A binder for this site on DinB, a damage-inducible protein from an unclassified Pedobacter, faced a mixed chemical problem. Leucines lay among charged side chains on helices and loops, so nonpolar surface had to be covered without leaving nearby charges buried and unpaired.

Target sequence: MTEKEITDYTKVADQYIIAIFNQSTVAQPEAAQLFSHVLNAQHIWGKRMLGLRPLYGVWELHSQEDFNKISEENFKLIYLALSETTSDQVIYYHNSKGIRYENRVDEILLHLFNHSTYHRGQVVTLLKKAGFEPPVTDYIILKRDQLL

Starting minibinder, 93 residues: MSELFKQLVSLNQQKHQEFPERFEKGEIDKEEAKELMKEYKEKAIELYEENIKEGDDEDKEKKETTFELFLENFKNFYDDILKIIDEKEGENQ

Predicted complex (target, then binder):
Amino acid sequence: MTEKEITDYTKVADQYIIAIFNQSTVAQPEAAQLFSHVLNAQHIWGKRMLGLRPLYGVWELHSQEDFNKISEENFKLIYLALSETTSDQVIYYHNSKGIRYENRVDEILLHLFNHSTYHRGQVVTLLKKAGFEPPVTDYIILKRDQLL
Amino acid sequence: MSELFKQLVSLNQQKHQEFPERFEKGEIDKEEAKELMKEYKEKAIELYEENIKEGDDEDKEKKETTFELFLENFKNFYDDILKIIDEKEGENQ
Repeated sequence: MTEKEITDYTKVADQYIIAIFNQSTVAQPEAAQLFSHVLNAQHIWGKRMLGLRPLYGVWELHSQEDFNKISEENFKLIYLALSETTSDQVIYYHNSKGIRYENRVDEILLHLFNHSTYHRGQVVTLLKKAGFEPPVTDYIILKRDQLL
Repeated sequence: MSELFKQLVSLNQQKHQEFPERFEKGEIDKEEAKELMKEYKEKAIELYEENIKEGDDEDKEKKETTFELFLENFKNFYDDILKIIDEKEGENQ
């Protein structure tokens, strides 16, 4: 499985969640905070892989109506990074305290996949409790149904 | 790695080195920051234009996307610099 295939899956799975947020005018603040966190991580790491400064903090809160735009911008960054880097390339960055760290591109992409998958489960649980029908985002199901 | 991307990364690194150095020396106000950022923007434009003029058309959309992302990053960096200068000028006046 290529890093592009994992990225494609993460994008599609997140789009199903965004569609749920778009079904209602009623705010879902706890779920939206967690999904904002998903979007912020993608933005931060996408920017870091390109050597660019992130615009959003880790816990920055976004409006539900902005989720699709931010997700599309995030994946534009990530796909560009896939085309401009190699899997074993080391990315250097600083945390908010100015401490320098390094990670390979493949580690960052694995982190983003795991991060979105973990928090997507939390978001789905909250949205289900609020009365929304949970989407099917299992990789194998989406693959078999040719939705990837 | 494309040549345009390498060049823009290098330019961005130079920007991130020069602005803090000038702040440490007390050598930057709003007008100096504006002029310095204009120089970096103009250099980015030159790099982009050289790469489009000399390059294959196969990657034109990718080059344009890369250039636009770096210009947006430069604008956001400049906006942050202006906020820092405004806060310091307000404190010192």

All structures and changes in binding were computational predictions, and none was measured experimentally.

At the start, the binder's Ser2 hydrogen-bonded to target Glu84, and Phe5 in its first helix lay against target Leu50 and Glu84. Its third helix supplied Lys62, Leu69, Phe70, Asn73 and Asp80, which spanned the target from Glu84 to Arg53. Each design applied swaps to the current lead, the best binder up to that point.

## Design 1

Swapping Glu21 to Ser, Lys53 to Ala and Asn76 to Ser increased predicted affinity, and this design became the current lead. Binder positions 21 and 53 had no lasting contact with the target before or after, while position 76 only grazed target Leu55 in either form. The contacts did not explain the gain.

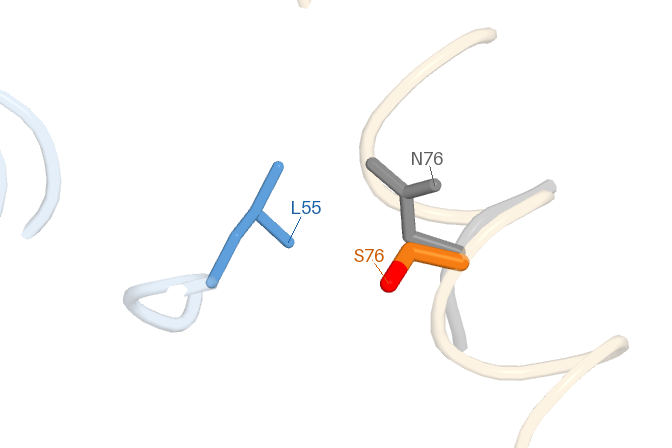
Asn76 to Ser beside target Leu55, with the old side chain in gray, the new one in orange and the target in blue. Here and below, any dashes link polar atoms that lie close in one sampled model; the description keeps to bonds found in a majority of the models.

## Design 2

Asn12 to Ser with Lys62 to Leu was predicted to weaken binding greatly, and no reliable binding arrangement emerged. Binder Lys62 had rested on target Leu80, hydrogen-bonded to Ser83 and formed a salt bridge with Glu84. Leucine could supply neither polar interaction, a likely cost, although the swap at binder Asn12, near target Gly51 and Leu52, may have contributed.

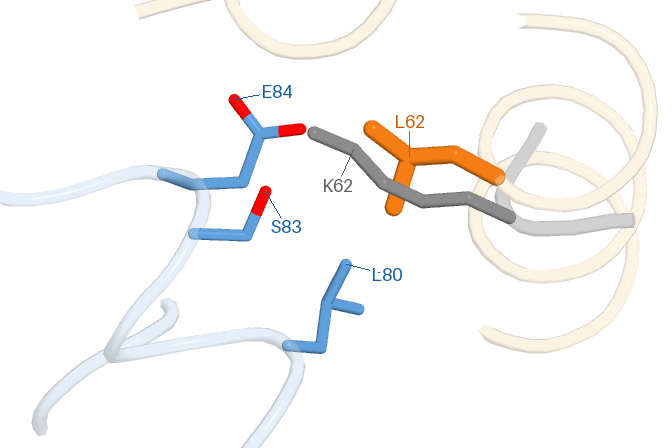
Lys62 to Leu with target Leu80, Ser83 and Glu84.

## Design 3

The predicted effect of Met1 to Phe, Phe5 to His and Lys62 to Leu was strongly negative, leaving the binder's placement uncertain. The lysine's charge was again removed, and a smaller, more polar ring replaced the one covering target Leu50 and Glu84. Binder Met1 had made only marginal contact, but the three effects could not be separated.

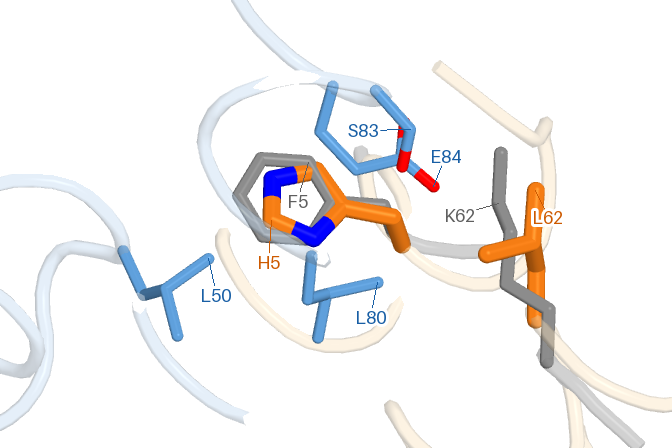
Lys62 to Leu and Phe5 to His, overlaid on the current lead's pose, with target Leu50, Leu80, Ser83 and Glu84.

## Design 4

Val9 to Lys and Phe77 to Met left predicted affinity essentially unchanged, and the current lead was retained. Before and after, binder position 9 brushed target Leu50 and position 77 brushed target Arg53. Such light contact may have left room for these flexible replacements.

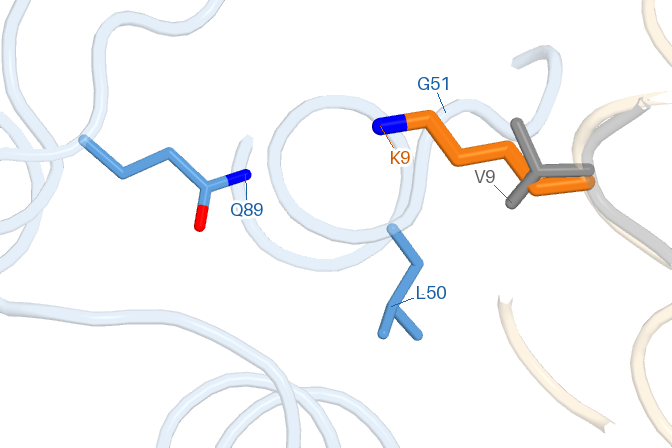
Val9 to Lys with target Leu50, Gly51 and Gln89.

## Design 5

Together, Asn73 to Gly, Phe74 to Ile and Gly90 to Lys were predicted to destabilize the complex. Binder Asn73 had lain against target Leu52 and hydrogen-bonded to the backbone of Arg53; glycine did neither, and the other two positions stayed out of steady contact. New links from binder Asn12 to the target's Gly51 backbone and from binder Glu72 to target Lys47 apparently did not compensate.

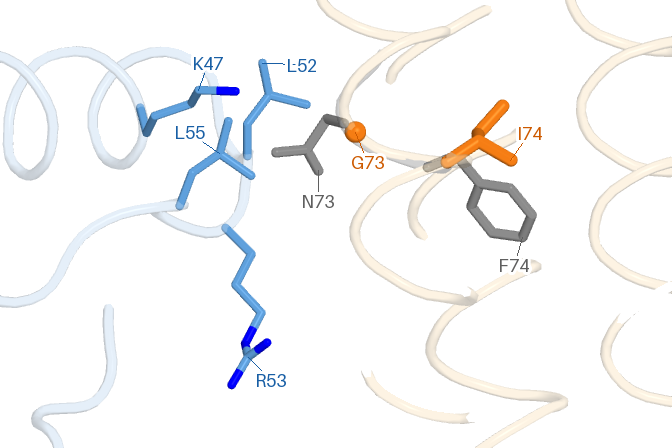
Asn73 to Gly and Phe74 to Ile with target Lys47, Leu52, Arg53 and Leu55.

## Design 6

With Ser76 to Asn and Phe77 to Met, predicted affinity decreased. The restored asparagine made fuller contact with target Leu55, and binder position 77 still only skimmed target Arg53, so no lost contact accounted for the decline. Because Met77 had been tolerated in design 4, the result suggested a preference for serine at position 76, though that swap was never tested alone.

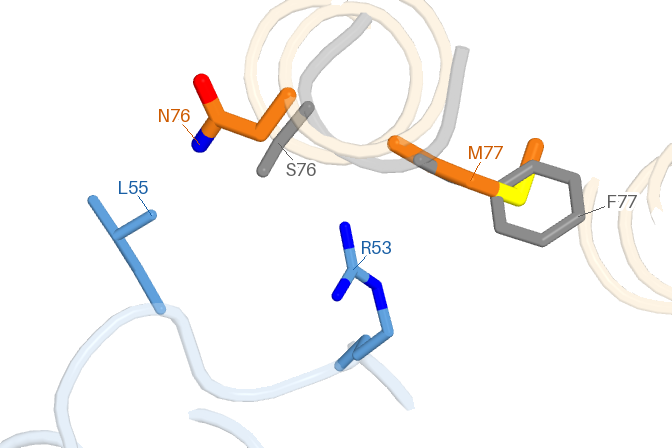
Ser76 to Asn and Phe77 to Met with target Arg53 and Leu55.

## Design 7

Leu69 to Asn, Phe70 to Pro and Phe77 to Leu sharply decreased predicted affinity and gave no dependable model of the complex. Binder Leu69 and Phe70 had covered target Leu77 and Leu52, respectively, whereas Phe77 was peripheral. A polar amide probably suited the leucine surface poorly, and proline may also have distorted the third helix.

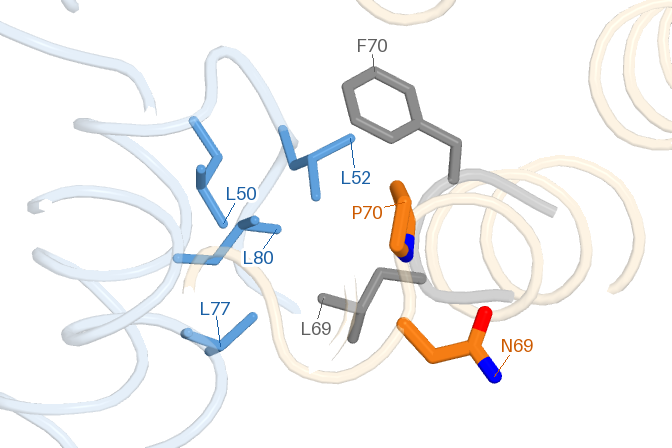
Leu69 to Asn and Phe70 to Pro, overlaid on the current lead's pose, with target Leu50, Leu52, Leu77 and Leu80.

## Design 8

Ser2 to Arg with Asn12 to Glu was predicted to destabilize the complex severely, and the binder could not be placed reliably. Its Ser2 had held target Glu84 through both backbone and side-chain hydrogen bonds, a short-range geometry that arginine might not reproduce despite its complementary charge. A new negative charge near target Gly51 and Leu52 was another possible cost.

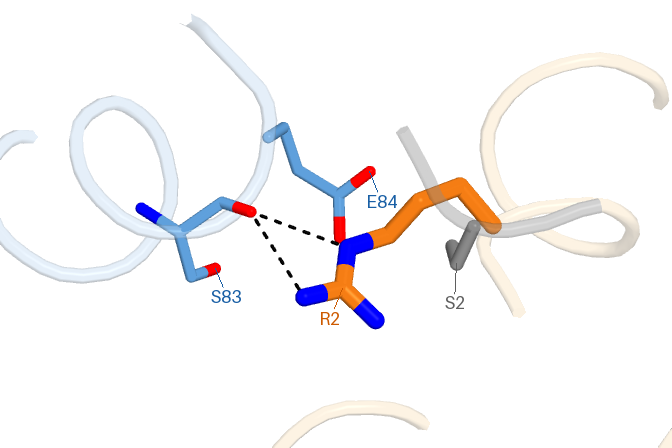
Ser2 to Arg with target Ser83 and Glu84.

## Design 9

Combining Asn12 to Tyr, Lys62 to Ser and Asn73 to Glu had a large negative predicted effect, with no clear binding mode. Serine lacked the reach and charge that binder Lys62 had offered target Leu80, Ser83 and Glu84. Glutamate, unlike asparagine, had no side-chain hydrogen to donate, which may have mattered at the target's Arg53 backbone. The bulky tyrosine's share was unresolved.

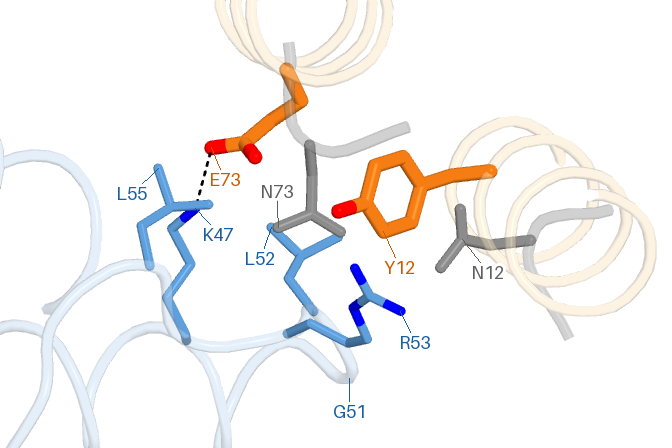
Asn73 to Glu and Asn12 to Tyr with target Lys47, Gly51, Leu52, Arg53 and Leu55.

## Design 10

The single swap Met1 to Ile was predicted to weaken binding. Methionine had only glanced against target Glu84 and Gln89, whereas isoleucine settled against Glu84. Added contact thus brought no benefit, perhaps because a branched nonpolar group crowded a carboxylate already engaged by binder Ser2 and Lys62.

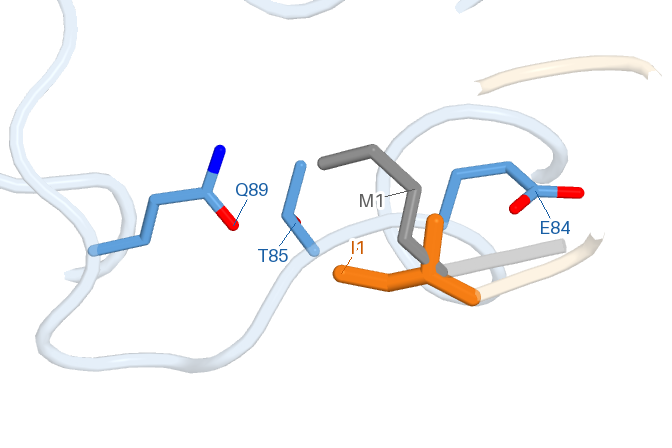
Met1 to Ile with target Glu84, Thr85 and Gln89.

## Design 11

After Glu49 to Lys, Asn73 to Gly and Phe77 to Gly, predicted affinity decreased steeply and the docking became uncertain. Binder Glu49 had had no steady target partner. Removing the Asn73 side chain from target Leu52 and Arg53 was a more plausible cause, as was loosening the third helix with two glycines.

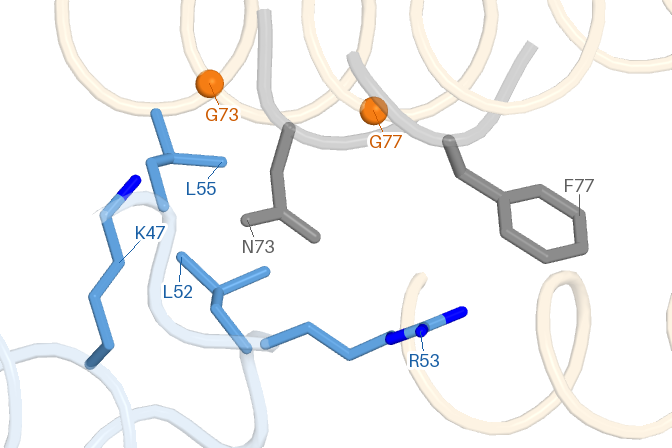
Asn73 to Gly and Phe77 to Gly, overlaid on the current lead's pose, with target Lys47, Leu52, Arg53 and Leu55.

## Design 12

On its own, Lys62 to Arg decreased predicted affinity. Arginine preserved the contact with target Leu80 but lost the hydrogen bond to Ser83 and the salt bridge with Glu84. Positive charge alone therefore seemed insufficient, and lysine's compact amino group probably fitted these partners better than a broad guanidinium group.

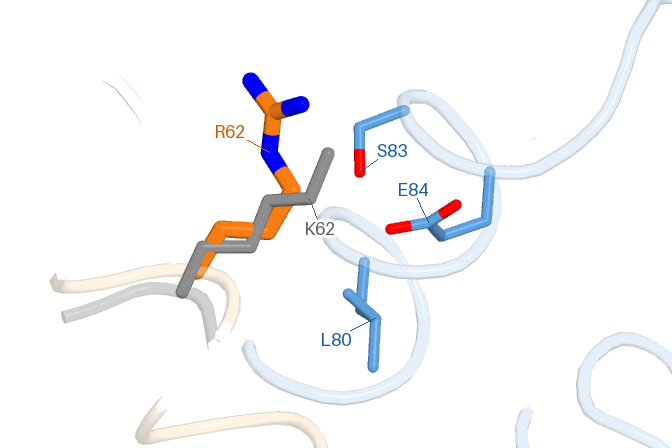
Lys62 to Arg with target Leu80, Ser83 and Glu84.

## Design 13

Phe5 to Val and Phe77 to Asp were predicted to weaken binding markedly, yielding no trustworthy complex. Valine was probably too short to replace the ring against target Leu50 and Glu84. Aspartate might have paired with target Arg53, but it also tends to destabilize helices, so either swap could have contributed.

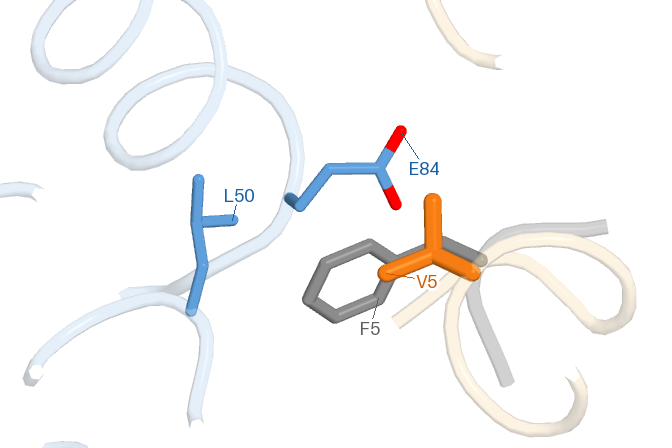
Phe5 to Val with target Leu50 and Glu84.

## Design 14

For Phe70 to Glu alone, the predicted effect was strongly negative, and the binder lost its well-defined position. The aromatic ring had sat against target Leu52. A carboxylate there would give up nonpolar contact and be costly to remove from water, which pointed to a need for a hydrophobic side chain.

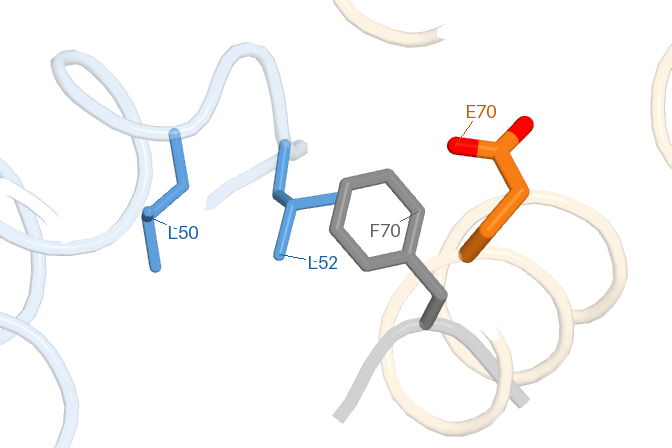
Phe70 to Glu with target Leu50 and Leu52.

## Design 15

Leu69 to Phe was predicted to stabilize the complex and was carried into the current lead. The larger ring kept the contact with target Leu77 and extended to Lys76, whose hydrocarbon stem can accommodate an aromatic face. Elsewhere, binder Glu72 gained a salt bridge with target Lys47 and contact with Leu55, while binder Ser76 gained a backbone hydrogen bond to target Arg53. The swap appeared to seat the third helix more fully.

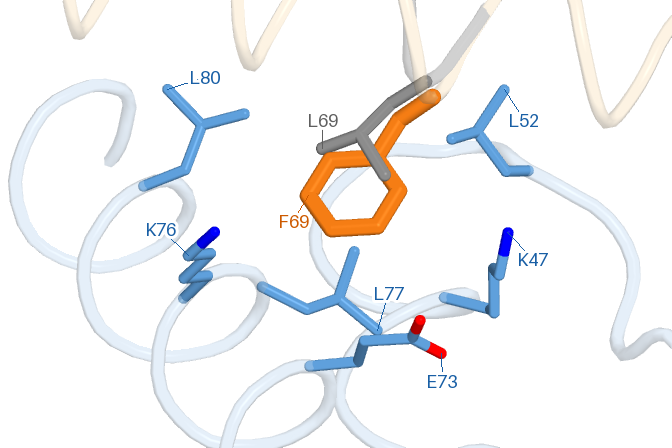
Leu69 to Phe with target Lys47, Leu52, Glu73, Lys76, Leu77 and Leu80.

## Design 16

Met1 to Phe with Asp80 to Trp greatly decreased predicted affinity. The phenylalanine spread across target Glu84, Thr85 and Gln89, but tryptophan replaced the salt bridge to target Arg53 with faint contact. Hydrogen bonds from binder Ser76 to that arginine and from binder Lys62 to target Ser83 also disappeared. These polar losses seemed to outweigh the added packing.

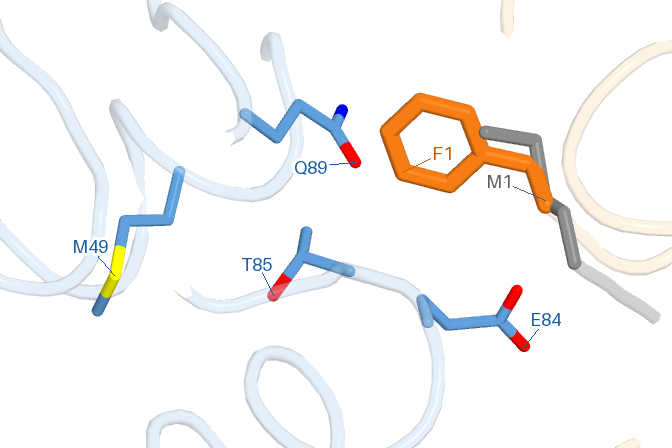
Met1 to Phe with target Met49, Glu84, Thr85 and Gln89.

## Design 17

Phe69 to Met, Glu72 to Arg and Asp80 to Gln were predicted to destabilize the complex substantially, leaving its geometry unresolved. The swaps removed the ring from target Lys76 and Leu77, reversed the charge facing target Lys47 and neutralized the partner of target Arg53. Each was a plausible liability, but none was isolated.

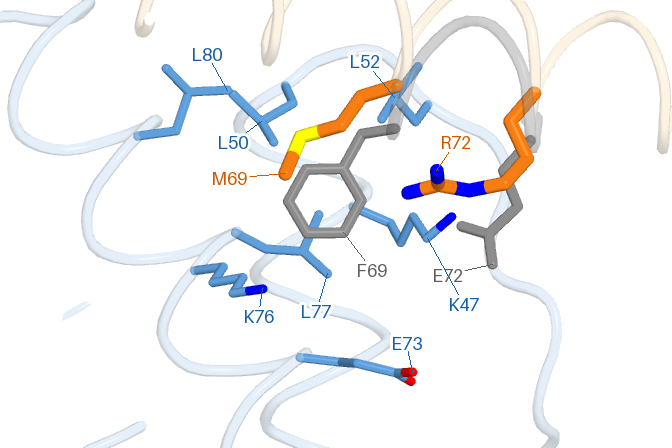
Phe69 to Met and Glu72 to Arg with target Lys47, Leu50, Leu52, Glu73, Lys76, Leu77 and Leu80.

## Design 18

His16 to Asn and Gly55 to Ala were predicted to strengthen binding, and both were kept. Neither position, in the binder's first helix and a loop respectively, held steady contact with the target before or after. Nevertheless, binder Phe69 now reached target Leu80, and binder Asn73 rested against target Lys47. An indirect adjustment of the fold was possible, but the contacts did not reveal the cause.

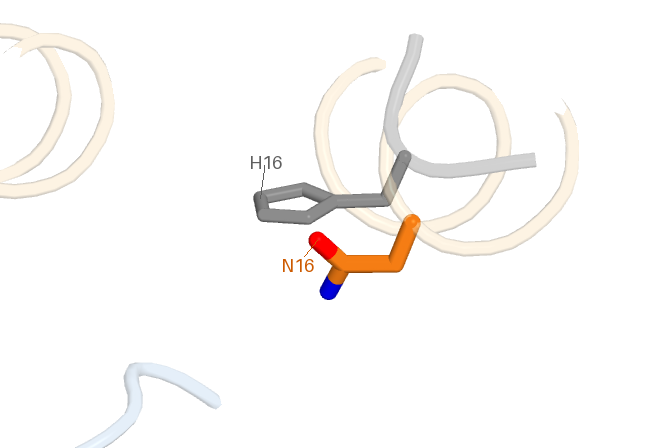
His16 to Asn, with no target residue near enough to be drawn.

## The resulting binder

Design 18 was the best overall, with a large increase in predicted affinity over the start. It carried His16 to Asn, Glu21 to Ser, Lys53 to Ala, Gly55 to Ala, Leu69 to Phe and Asn76 to Ser.

Final sequence: MSELFKQLVSLNQQKNQEFPSRFEKGEIDKEEAKELMKEYKEKAIELYEENIAEADDEDKEKKETTFEFFLENFKSFYDDILKIIDEKEGENQ

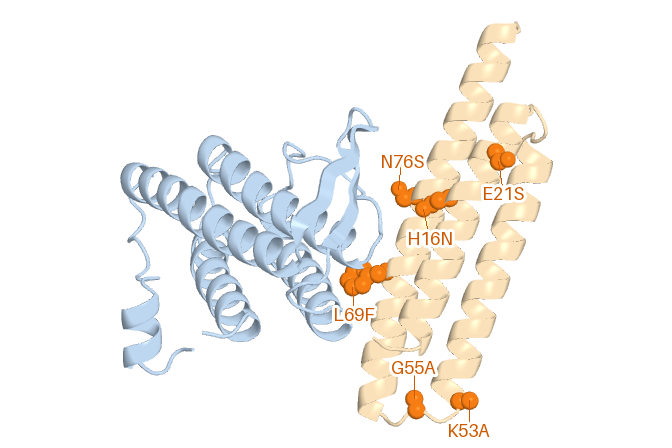
The whole final complex, with the target in pale blue, the binder in pale orange and side chains that differ from the start as orange spheres.

The predictions favored a binder with aromatic cover for the target's leucines: Phe5 on Leu50, Phe70 on Leu52, and Phe69 across Leu77, Leu80 and neighboring Lys76. Around these they favored closely matched polar partners. Target Glu84 was served by a small hydrogen-bonding serine at binder position 2 and by lysine, in preference to arginine, at 62. Target Lys47 paired with binder Glu72 and Asn73, while target Arg53 was held by binder Asn73, Ser76, Phe77 and an acidic side chain at 80.

The predictions disfavored a negative charge at binder position 70 and did not reward extra nonpolar packing at position 1. On the less direct evidence of combined swaps, they also argued against shrinking the binder's Phe5, removing its salt bridges, or placing glycine or proline along the binding stretch of its third helix.